# A minibinder against a Cellulomonadaceae excisionase family protein

The target, an excisionase family DNA-binding protein from Cellulomonadaceae (possibly one domain of it): MEPDDRILLTVVEAARRLGVGRSLMYELLGSGQVESIHIGRLHKVPIDALETFVARTRADSRPSSTGATASTQRRADGTDR

The starting design, a 75-residue minibinder: SPPSAEEIEQMERNLPRNRRVGRRSAARILRRRGIDYDADGDNSGVSAAARRYVDRYTDQLMDEIRAIIDAARAA

This is the structural model for those sequences.
Amino acid sequence: MEPDDRILLTVVEAARRLGVGRSLMYELLGSGQVESIHIGRLHKVPIDALETFVARTRADSRPSSTGATASTQRRADGTDR
Amino acid sequence: SPPSAEEIEQMERNLPRNRRVGRRSAARILRRRGIDYDADGDNSGVSAAARRYVDRYTDQLMDEIRAIIDAARAA
Repeated sequence: MEPDDRILLTVVEAARRLGVGRSLMYELLGSGQVESIHIGRLHKVPIDALETFVARTRADSRPSSTGATASTQRRADGTDR
Repeated sequence: SPPSAEEIEQMERNLPRNRRVGRRSAARILRRRGIDYDADGDNSGVSAAARRYVDRYTDQLMDEIRAIIDAARAA
């Protein structure tokens, strides 16, 4: 009821927003592809970091960009890495 | 198990680092909106409204972190 304006999400909330499983979410956090902070044992993800990752992934994951002149985009499918 | 006093002190010791994360997040948000803000530099040439946005965003993030620390103490 108070603030829907939270900046910091849990890892579970972040994974849900990205539509990824927890293992992939932790991999993205550990590699720095999604920026996060630690508060003691808690791991929190700023919403801005998710938006930044999504924008980057759309720009970088171009399918057939090497083989086609049309800027078609291919999503990265590394779900088990 | 609840955090020890040492763990809570470490959380507080990290507040300046976490504040810088908040400023970088606000700066990225502004850049996506076309406002060039330097989280680590001088922004006297940036509009007062943009500077206030960054300060309020950063203060909100710090308030969230403090609430987390306070909840950890109460557990």

## The site

The site combined a hydrophobic surface with charged edges. Target I37 and I39 lay on a strand, with I7 and L8 on a nearby loop. Target E35, in a loop, formed an acidic patch with the helical residues D48 and E51, while R41 offered a positive charge in the loop just past I39. Helix 1 of the starting binder ran from R41 along the strand to the acidic patch, and helix 2 covered I7, L8 and the strand isoleucines.

All structures and outcomes here reflect how a structure prediction model saw the interface, and none was measured in a lab. Each variant was made from the running best and compared with it, and mutations were carried forward only when their variant became the new running best.

## The strand and the acidic patch

M11→F, in helix 1, was predicted to bind worse. The methionine had rested on target I39 and G40, whereas the phenylalanine found no lasting contact. Binder N18 also lost target I37, although binder I69 picked up I39. A flexible chain may follow this part of the strand more easily than a rigid ring.

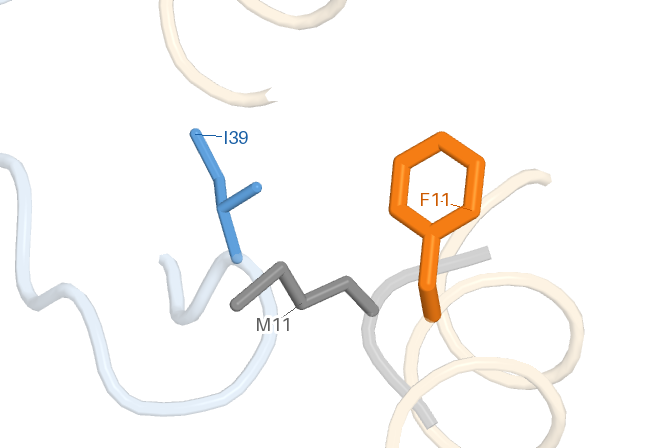
M11→F near target I39, with the old binder laid onto the new pose, the old side chain in gray, the new one in orange and target residues in blue. Throughout, dashed lines are the polar contacts of just the one model drawn; the discussion ignores those that don't recur across predictions.

R28→Y, further along helix 1, was predicted to be harmful. The arginine had formed salt bridges with target E35 and D48. With tyrosine, the binder could not be placed reliably, so the new contacts are unknown. Removing a positive charge from between acidic side chains is a plausible cause.

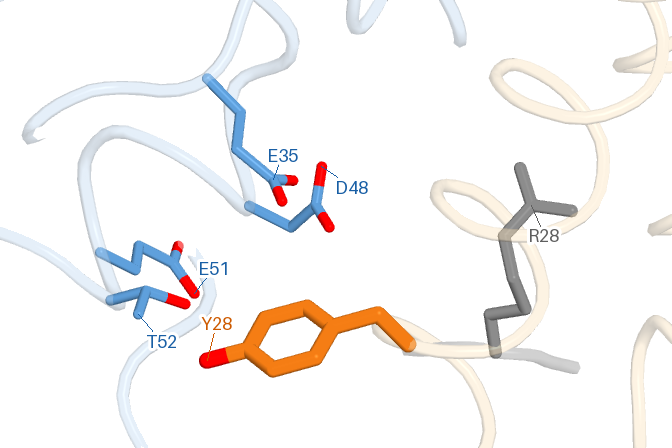
R28→Y with target E35, D48, E51 and T52.

S25→A left predicted binding about the same. The helix 1 serine had touched target D48 and hydrogen-bonded to it, while alanine made no consistent contact. Elsewhere, binder E64 reached target M1. The hydrogen bond appeared dispensable, perhaps because binder arginines also served D48.

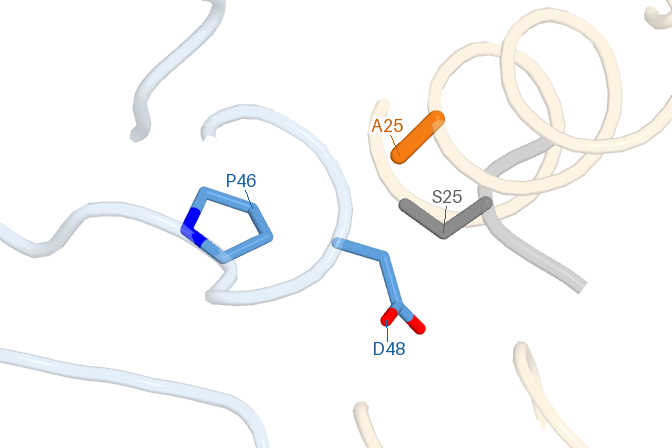
S25→A beside target P46 and D48.

I65→L, in helix 2, was predicted to be harmless but brought no gain. The side chain kept target I39 and traded I37 for L8. Binder I69 replaced I68 against I39, and binder N14 gained a hydrogen bond to the backbone of target G40. A hydrophobic residue of the same size seemed simply to redistribute the contacts.

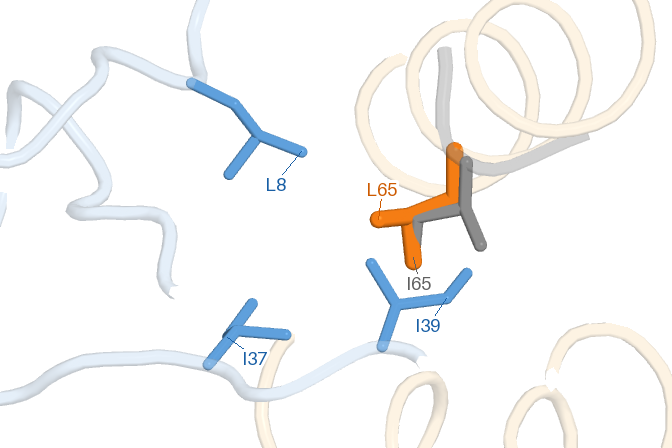
I65→L among target L8, I37 and I39.

For R32→K + Y57→K, the prediction was much worse binding. Binder R32 had formed salt bridges with target D48 and E51 and a hydrogen bond with T52, while Y57 in helix 2 had lain against target I7. The variant gave no trustworthy binding geometry. Lysine lacks both arginine's broad hydrogen-bonding group and tyrosine's ring, so either mutation could have been responsible.

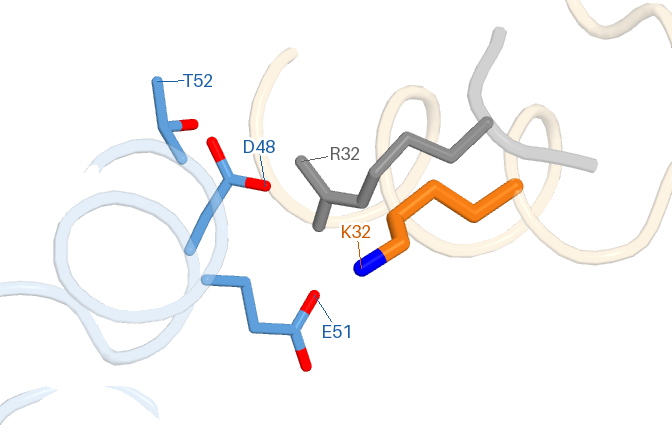
R32→K with target D48, E51 and T52.

## Helix 1 along the target surface

N18→Y was predicted to bind better and became the running best. Asparagine had met only target I37, whereas tyrosine spanned I37 and I39. Binder I65 gave up its own contact with I37. The likely benefit was a broad ring covering the strand's hydrophobic side chains, which a small polar amide does poorly.

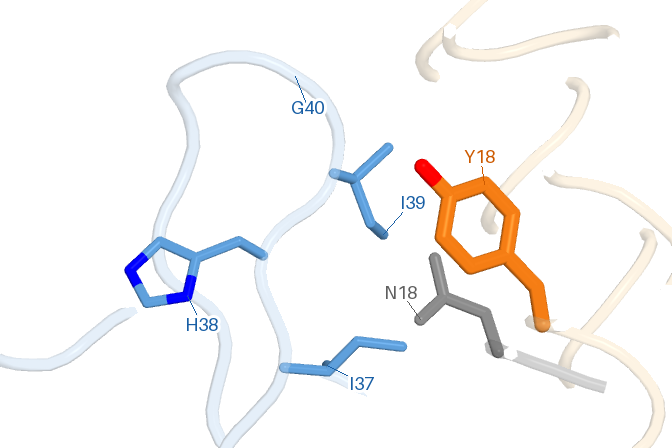
N18→Y over target I37, H38, I39 and G40.

R28→V was predicted to weaken binding. The salt bridges to target E35 and D48 disappeared, and valine only grazed target T52. Like tyrosine before it, valine offered the acidic patch no charge, which suggested that this position needed a long, basic side chain.

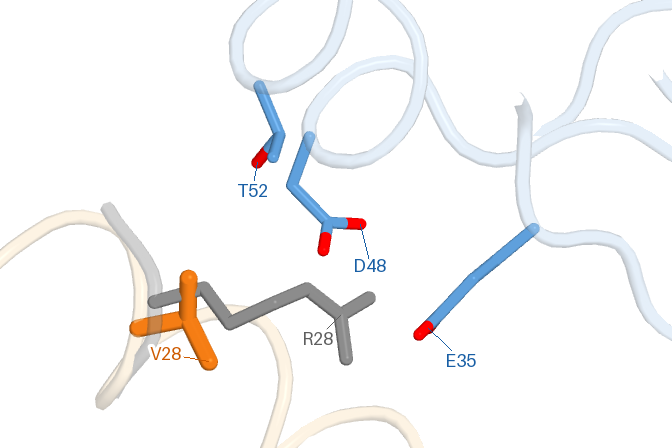
R28→V near target E35, D48 and T52.

S1→P + Y18→D was also predicted to be harmful. The backbone of S1, in the binder's opening loop, had hydrogen-bonded to target R41, and Y18 had covered target I37 and I39. Neither replacement held a contact. A short, charged aspartate is a poor partner for isoleucines, though the proline may have shared the blame.

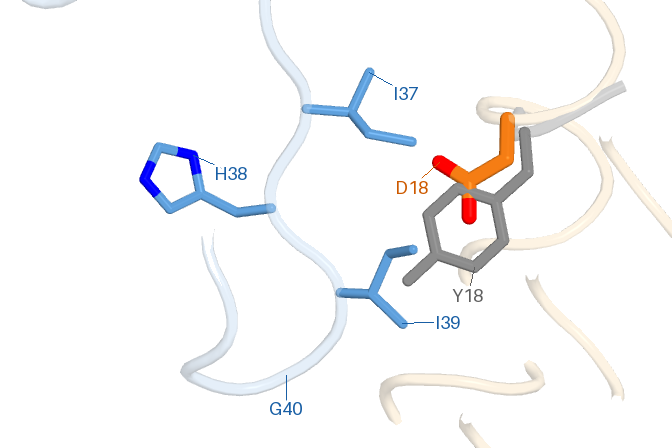
Y18→D beside target I37, H38, I39 and G40.

With Y18→N + I29→T, the binder was predicted to bind worse. The restored asparagine only brushed target I37 and H38. Threonine turned a nonpolar contact with target D48 into a hydrogen bond, and binder Y53 and Y57 also reached D48, but S25 and R28 lost their bonds to it. Binder I65 regained target I37. This rearrangement apparently did not make up for the missing ring, and the threonine's own effect remained unclear.

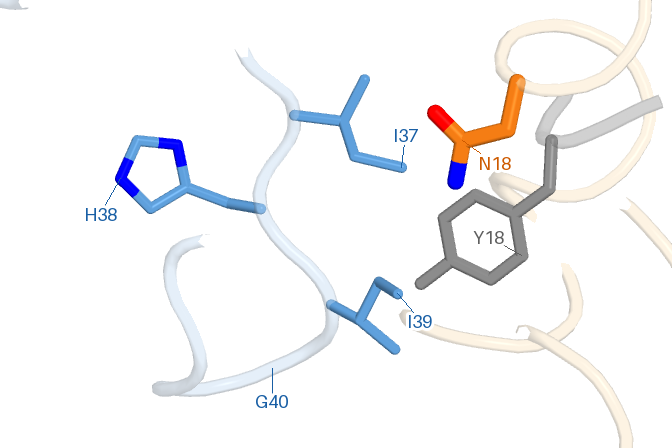
Y18→N beside target I37, H38, I39 and G40.

## Helix 2 and the charged edges

D55→R + L61→F, both in helix 2, was predicted to be helpful, and the pair was carried forward in the new running best. Position 55 had no stable contact with the target before or after. Phenylalanine at 61 met target I7 and L8, as leucine had. The contacts therefore did not explain the gain. A larger ring may have filled the space better, or the added positive charge may have suited the acidic patch from a distance.

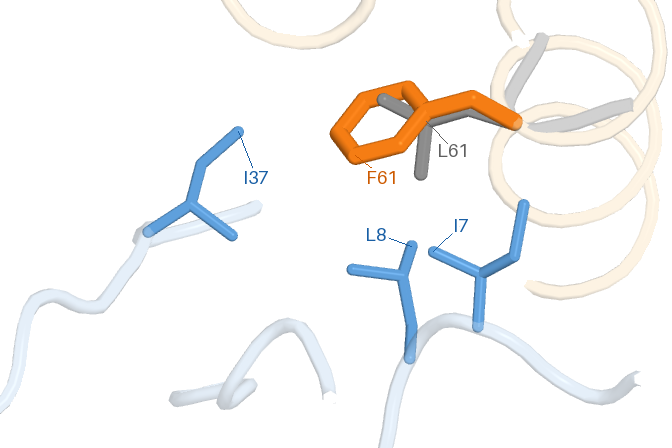
L61→F with target I7, L8 and I37.

E7→D made no appreciable difference to predicted binding. Aspartate kept the salt bridge that the helix 1 glutamate had made with target R41. The long, flexible arginine could presumably accommodate a shorter acid.

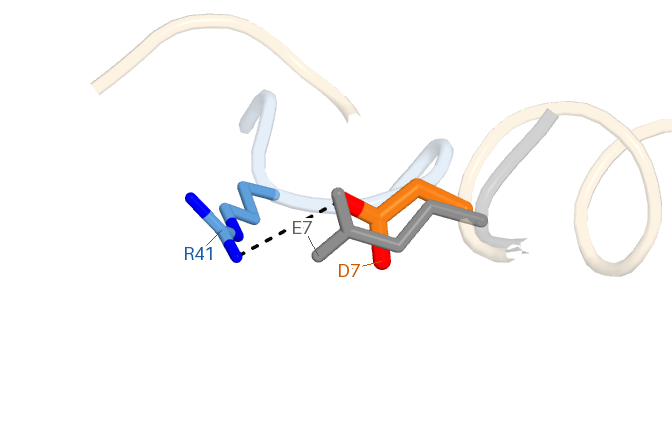
E7→D opposite target R41.

R32→Q + I68→P came out far worse in predicted binding. In the running best, R32 lay against target E51 and formed a salt bridge with it, but glutamine managed only a hydrogen bond to target T52. Binder I68 had touched target I39 and K44, while proline met L42 instead. The lost charge and proline's tendency to disrupt a helix were both credible causes.

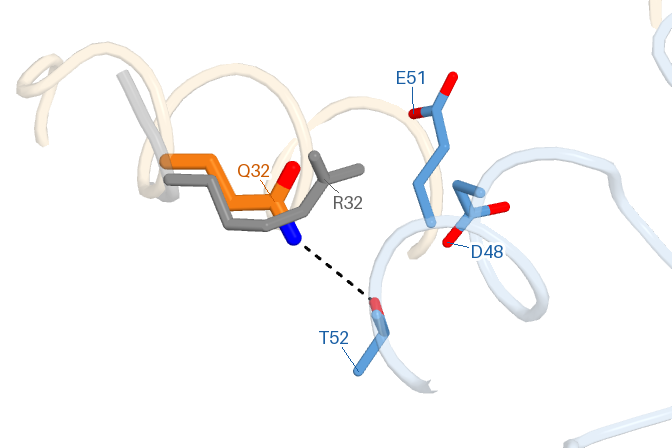
R32→Q near target D48, E51 and T52.

I65→V was predicted to improve binding, so it joined the running best. Isoleucine had been in contact with target L8 and I39, and valine kept only I39. Binder F61, however, now reached target I37. The smaller side chain may have made room for the neighbouring ring to settle, which the equally bulky leucine tried earlier would not have offered.

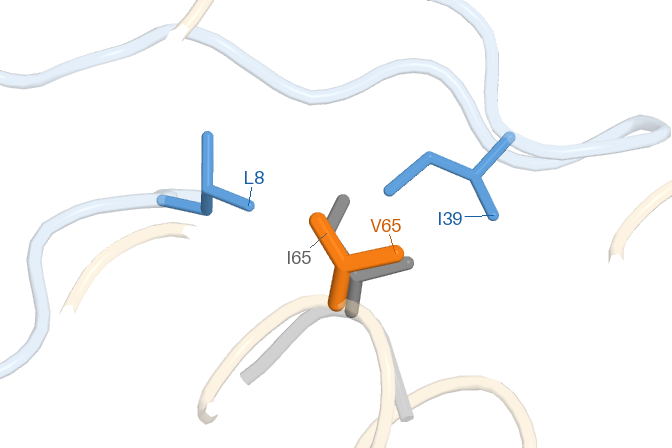
I65→V next to target L8 and I39.

R32→A + V65→H was predicted to be very harmful. Alanine lost the hold on target E51, and although histidine still touched target I39, the binder shifted. Binder Y18 and V21 came off target I37, S25 lost its hydrogen bond to D48, and I68 gained target L42. Removing the salt bridge or crowding a polar ring into the hydrophobic centre could each have caused the movement.

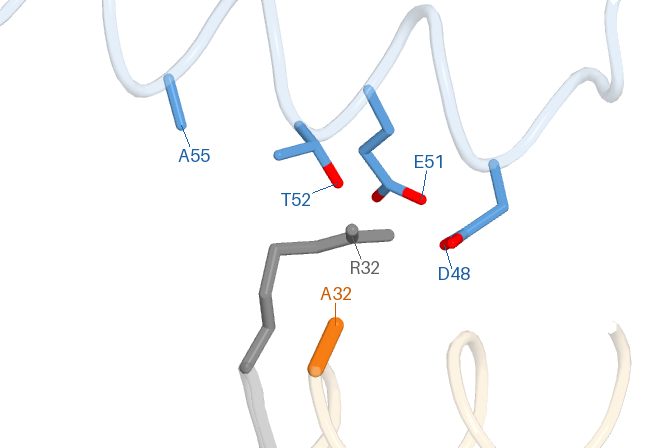
R32→A with target D48, E51, T52 and A55.

## The hydrophobic surface and its rim

Y18→I + S25→K was predicted to bind worse. Lysine replaced the serine's hydrogen bond with salt bridges to target E35 and D48, and it leaned against P46 and D48. Isoleucine, though, made only slight contact with target I39 and none with I37, which binder V21 also lost. The new charge pairs seemingly could not offset the uncovered strand, although lysine was never tested alone.

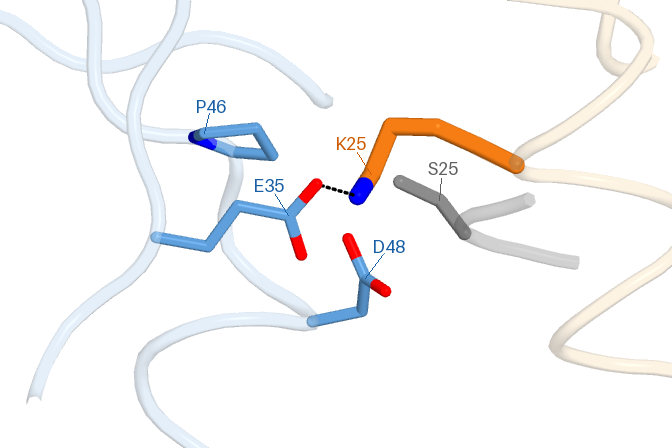
S25→K among target E35, P46 and D48.

F61→Y lowered the predicted binding. Phenylalanine had by then been touching target I7, L8, I37 and P46, and tyrosine retained only I7 and L8. Since the two differ by just a hydroxyl, this nonpolar pocket probably had neither room nor a good partner for that group.

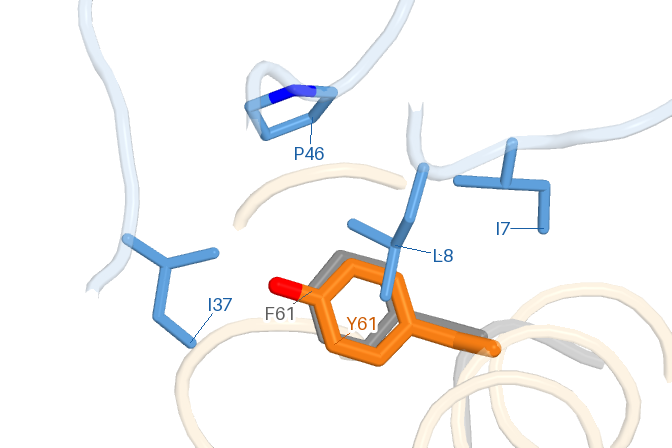
F61→Y with target I7, L8, I37 and P46.

The prediction for Y18→F + E64→I was worse binding. Phenylalanine kept target I37 and I39 and added H38. Glutamate in helix 2 had rested on target R6 and I7 and hydrogen-bonded to the backbone of I7 and L8. Isoleucine touched target D4, I7 and L8, but its side chain could not make those bonds. Binder S25, R28 and R32 all gained contacts with target D48, without rescuing the variant. The lost backbone bonds were the likelier cause, but a role for the tyrosine hydroxyl could not be excluded.

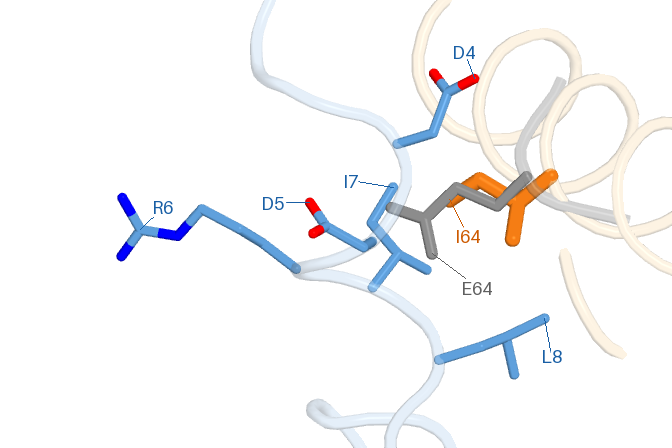
E64→I along target D4, D5, R6, I7 and L8.

M11→H + Y18→V was predicted to bind much worse. Histidine kept target I39 but lost G40, while valine left I39 and scarcely reached I37. Binder S25 gained some contact with target D48. Both mutations thinned helix 1's cover of the same strand, which may account for the size of the drop.

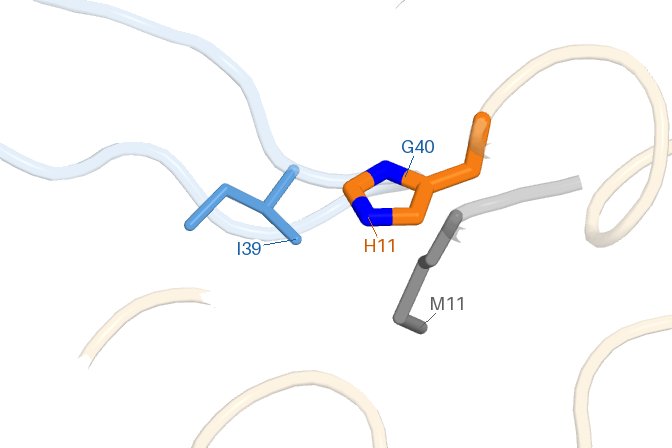
M11→H beside target I39 and G40.

R28→K + I69→F was predicted to be harmful. Lysine preserved the salt bridge to target E35 but not to D48. In helix 2, phenylalanine lost the contact that I69 had made with target I39, and binder F61 slipped off target I37. Lysine may span the acids less well than arginine, but the disturbed hydrophobic contacts could equally explain the result.

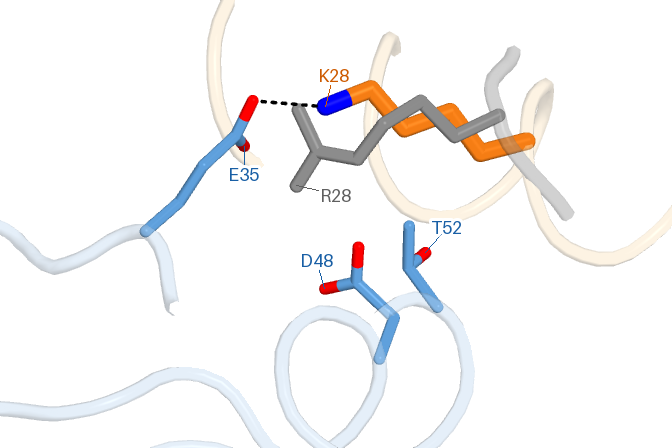
R28→K near target E35, D48 and T52.

## What the target wants

The best design overall carried N18→Y + D55→R + L61→F + I65→V. It was predicted to bind far better than the starting design, and its interface was modelled with confidence.

Its sequence: SPPSAEEIEQMERNLPRYRRVGRRSAARILRRRGIDYDADGDNSGVSAAARRYVRRYTDQFMDEVRAIIDAARAA

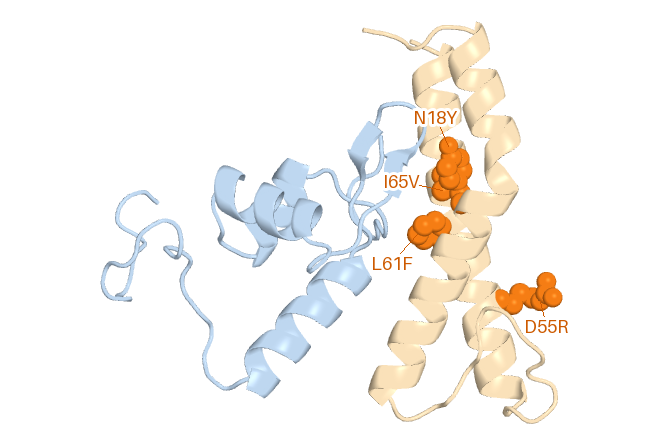
The final complex, with the target in pale blue, the binder in pale orange and side chains that differ from the start as orange spheres.

The predictions favored close hydrophobic cover of target I7, L8, I37 and I39. On helix 1, that meant an aromatic ring at binder position 18, with tyrosine the best-supported choice, and flexible methionine at 11. On helix 2, it meant phenylalanine at 61 beside a small valine at 65, with Y57, I68 and I69 completing the surface. Phenylalanine at 61 arrived together with R55, so their shares of that gain were unresolved.

Around this centre, the predictions favored arginine at binder 28 for target E35 and D48, arginine at 32 for E51, and glutamate at 64 for the backbone of I7 and L8. Every variant that replaced R32 was predicted to be far worse, but each carried a second mutation, as did the one that replaced E64. There was more freedom at binder 7, where either acid paired with target R41, and at 25, where alanine did as well as serine.

The predictions argued against non-aromatic residues at binder 18, rings at 11, uncharged residues at 28 and a hydroxyl on the ring at 61. Histidine at 65, proline at 68 and phenylalanine at 69 were also suspect, though seen only in pairs. Extra contacts with the acidic patch did not rescue variants that gave up cover of the strand or hydrogen bonds to the target backbone.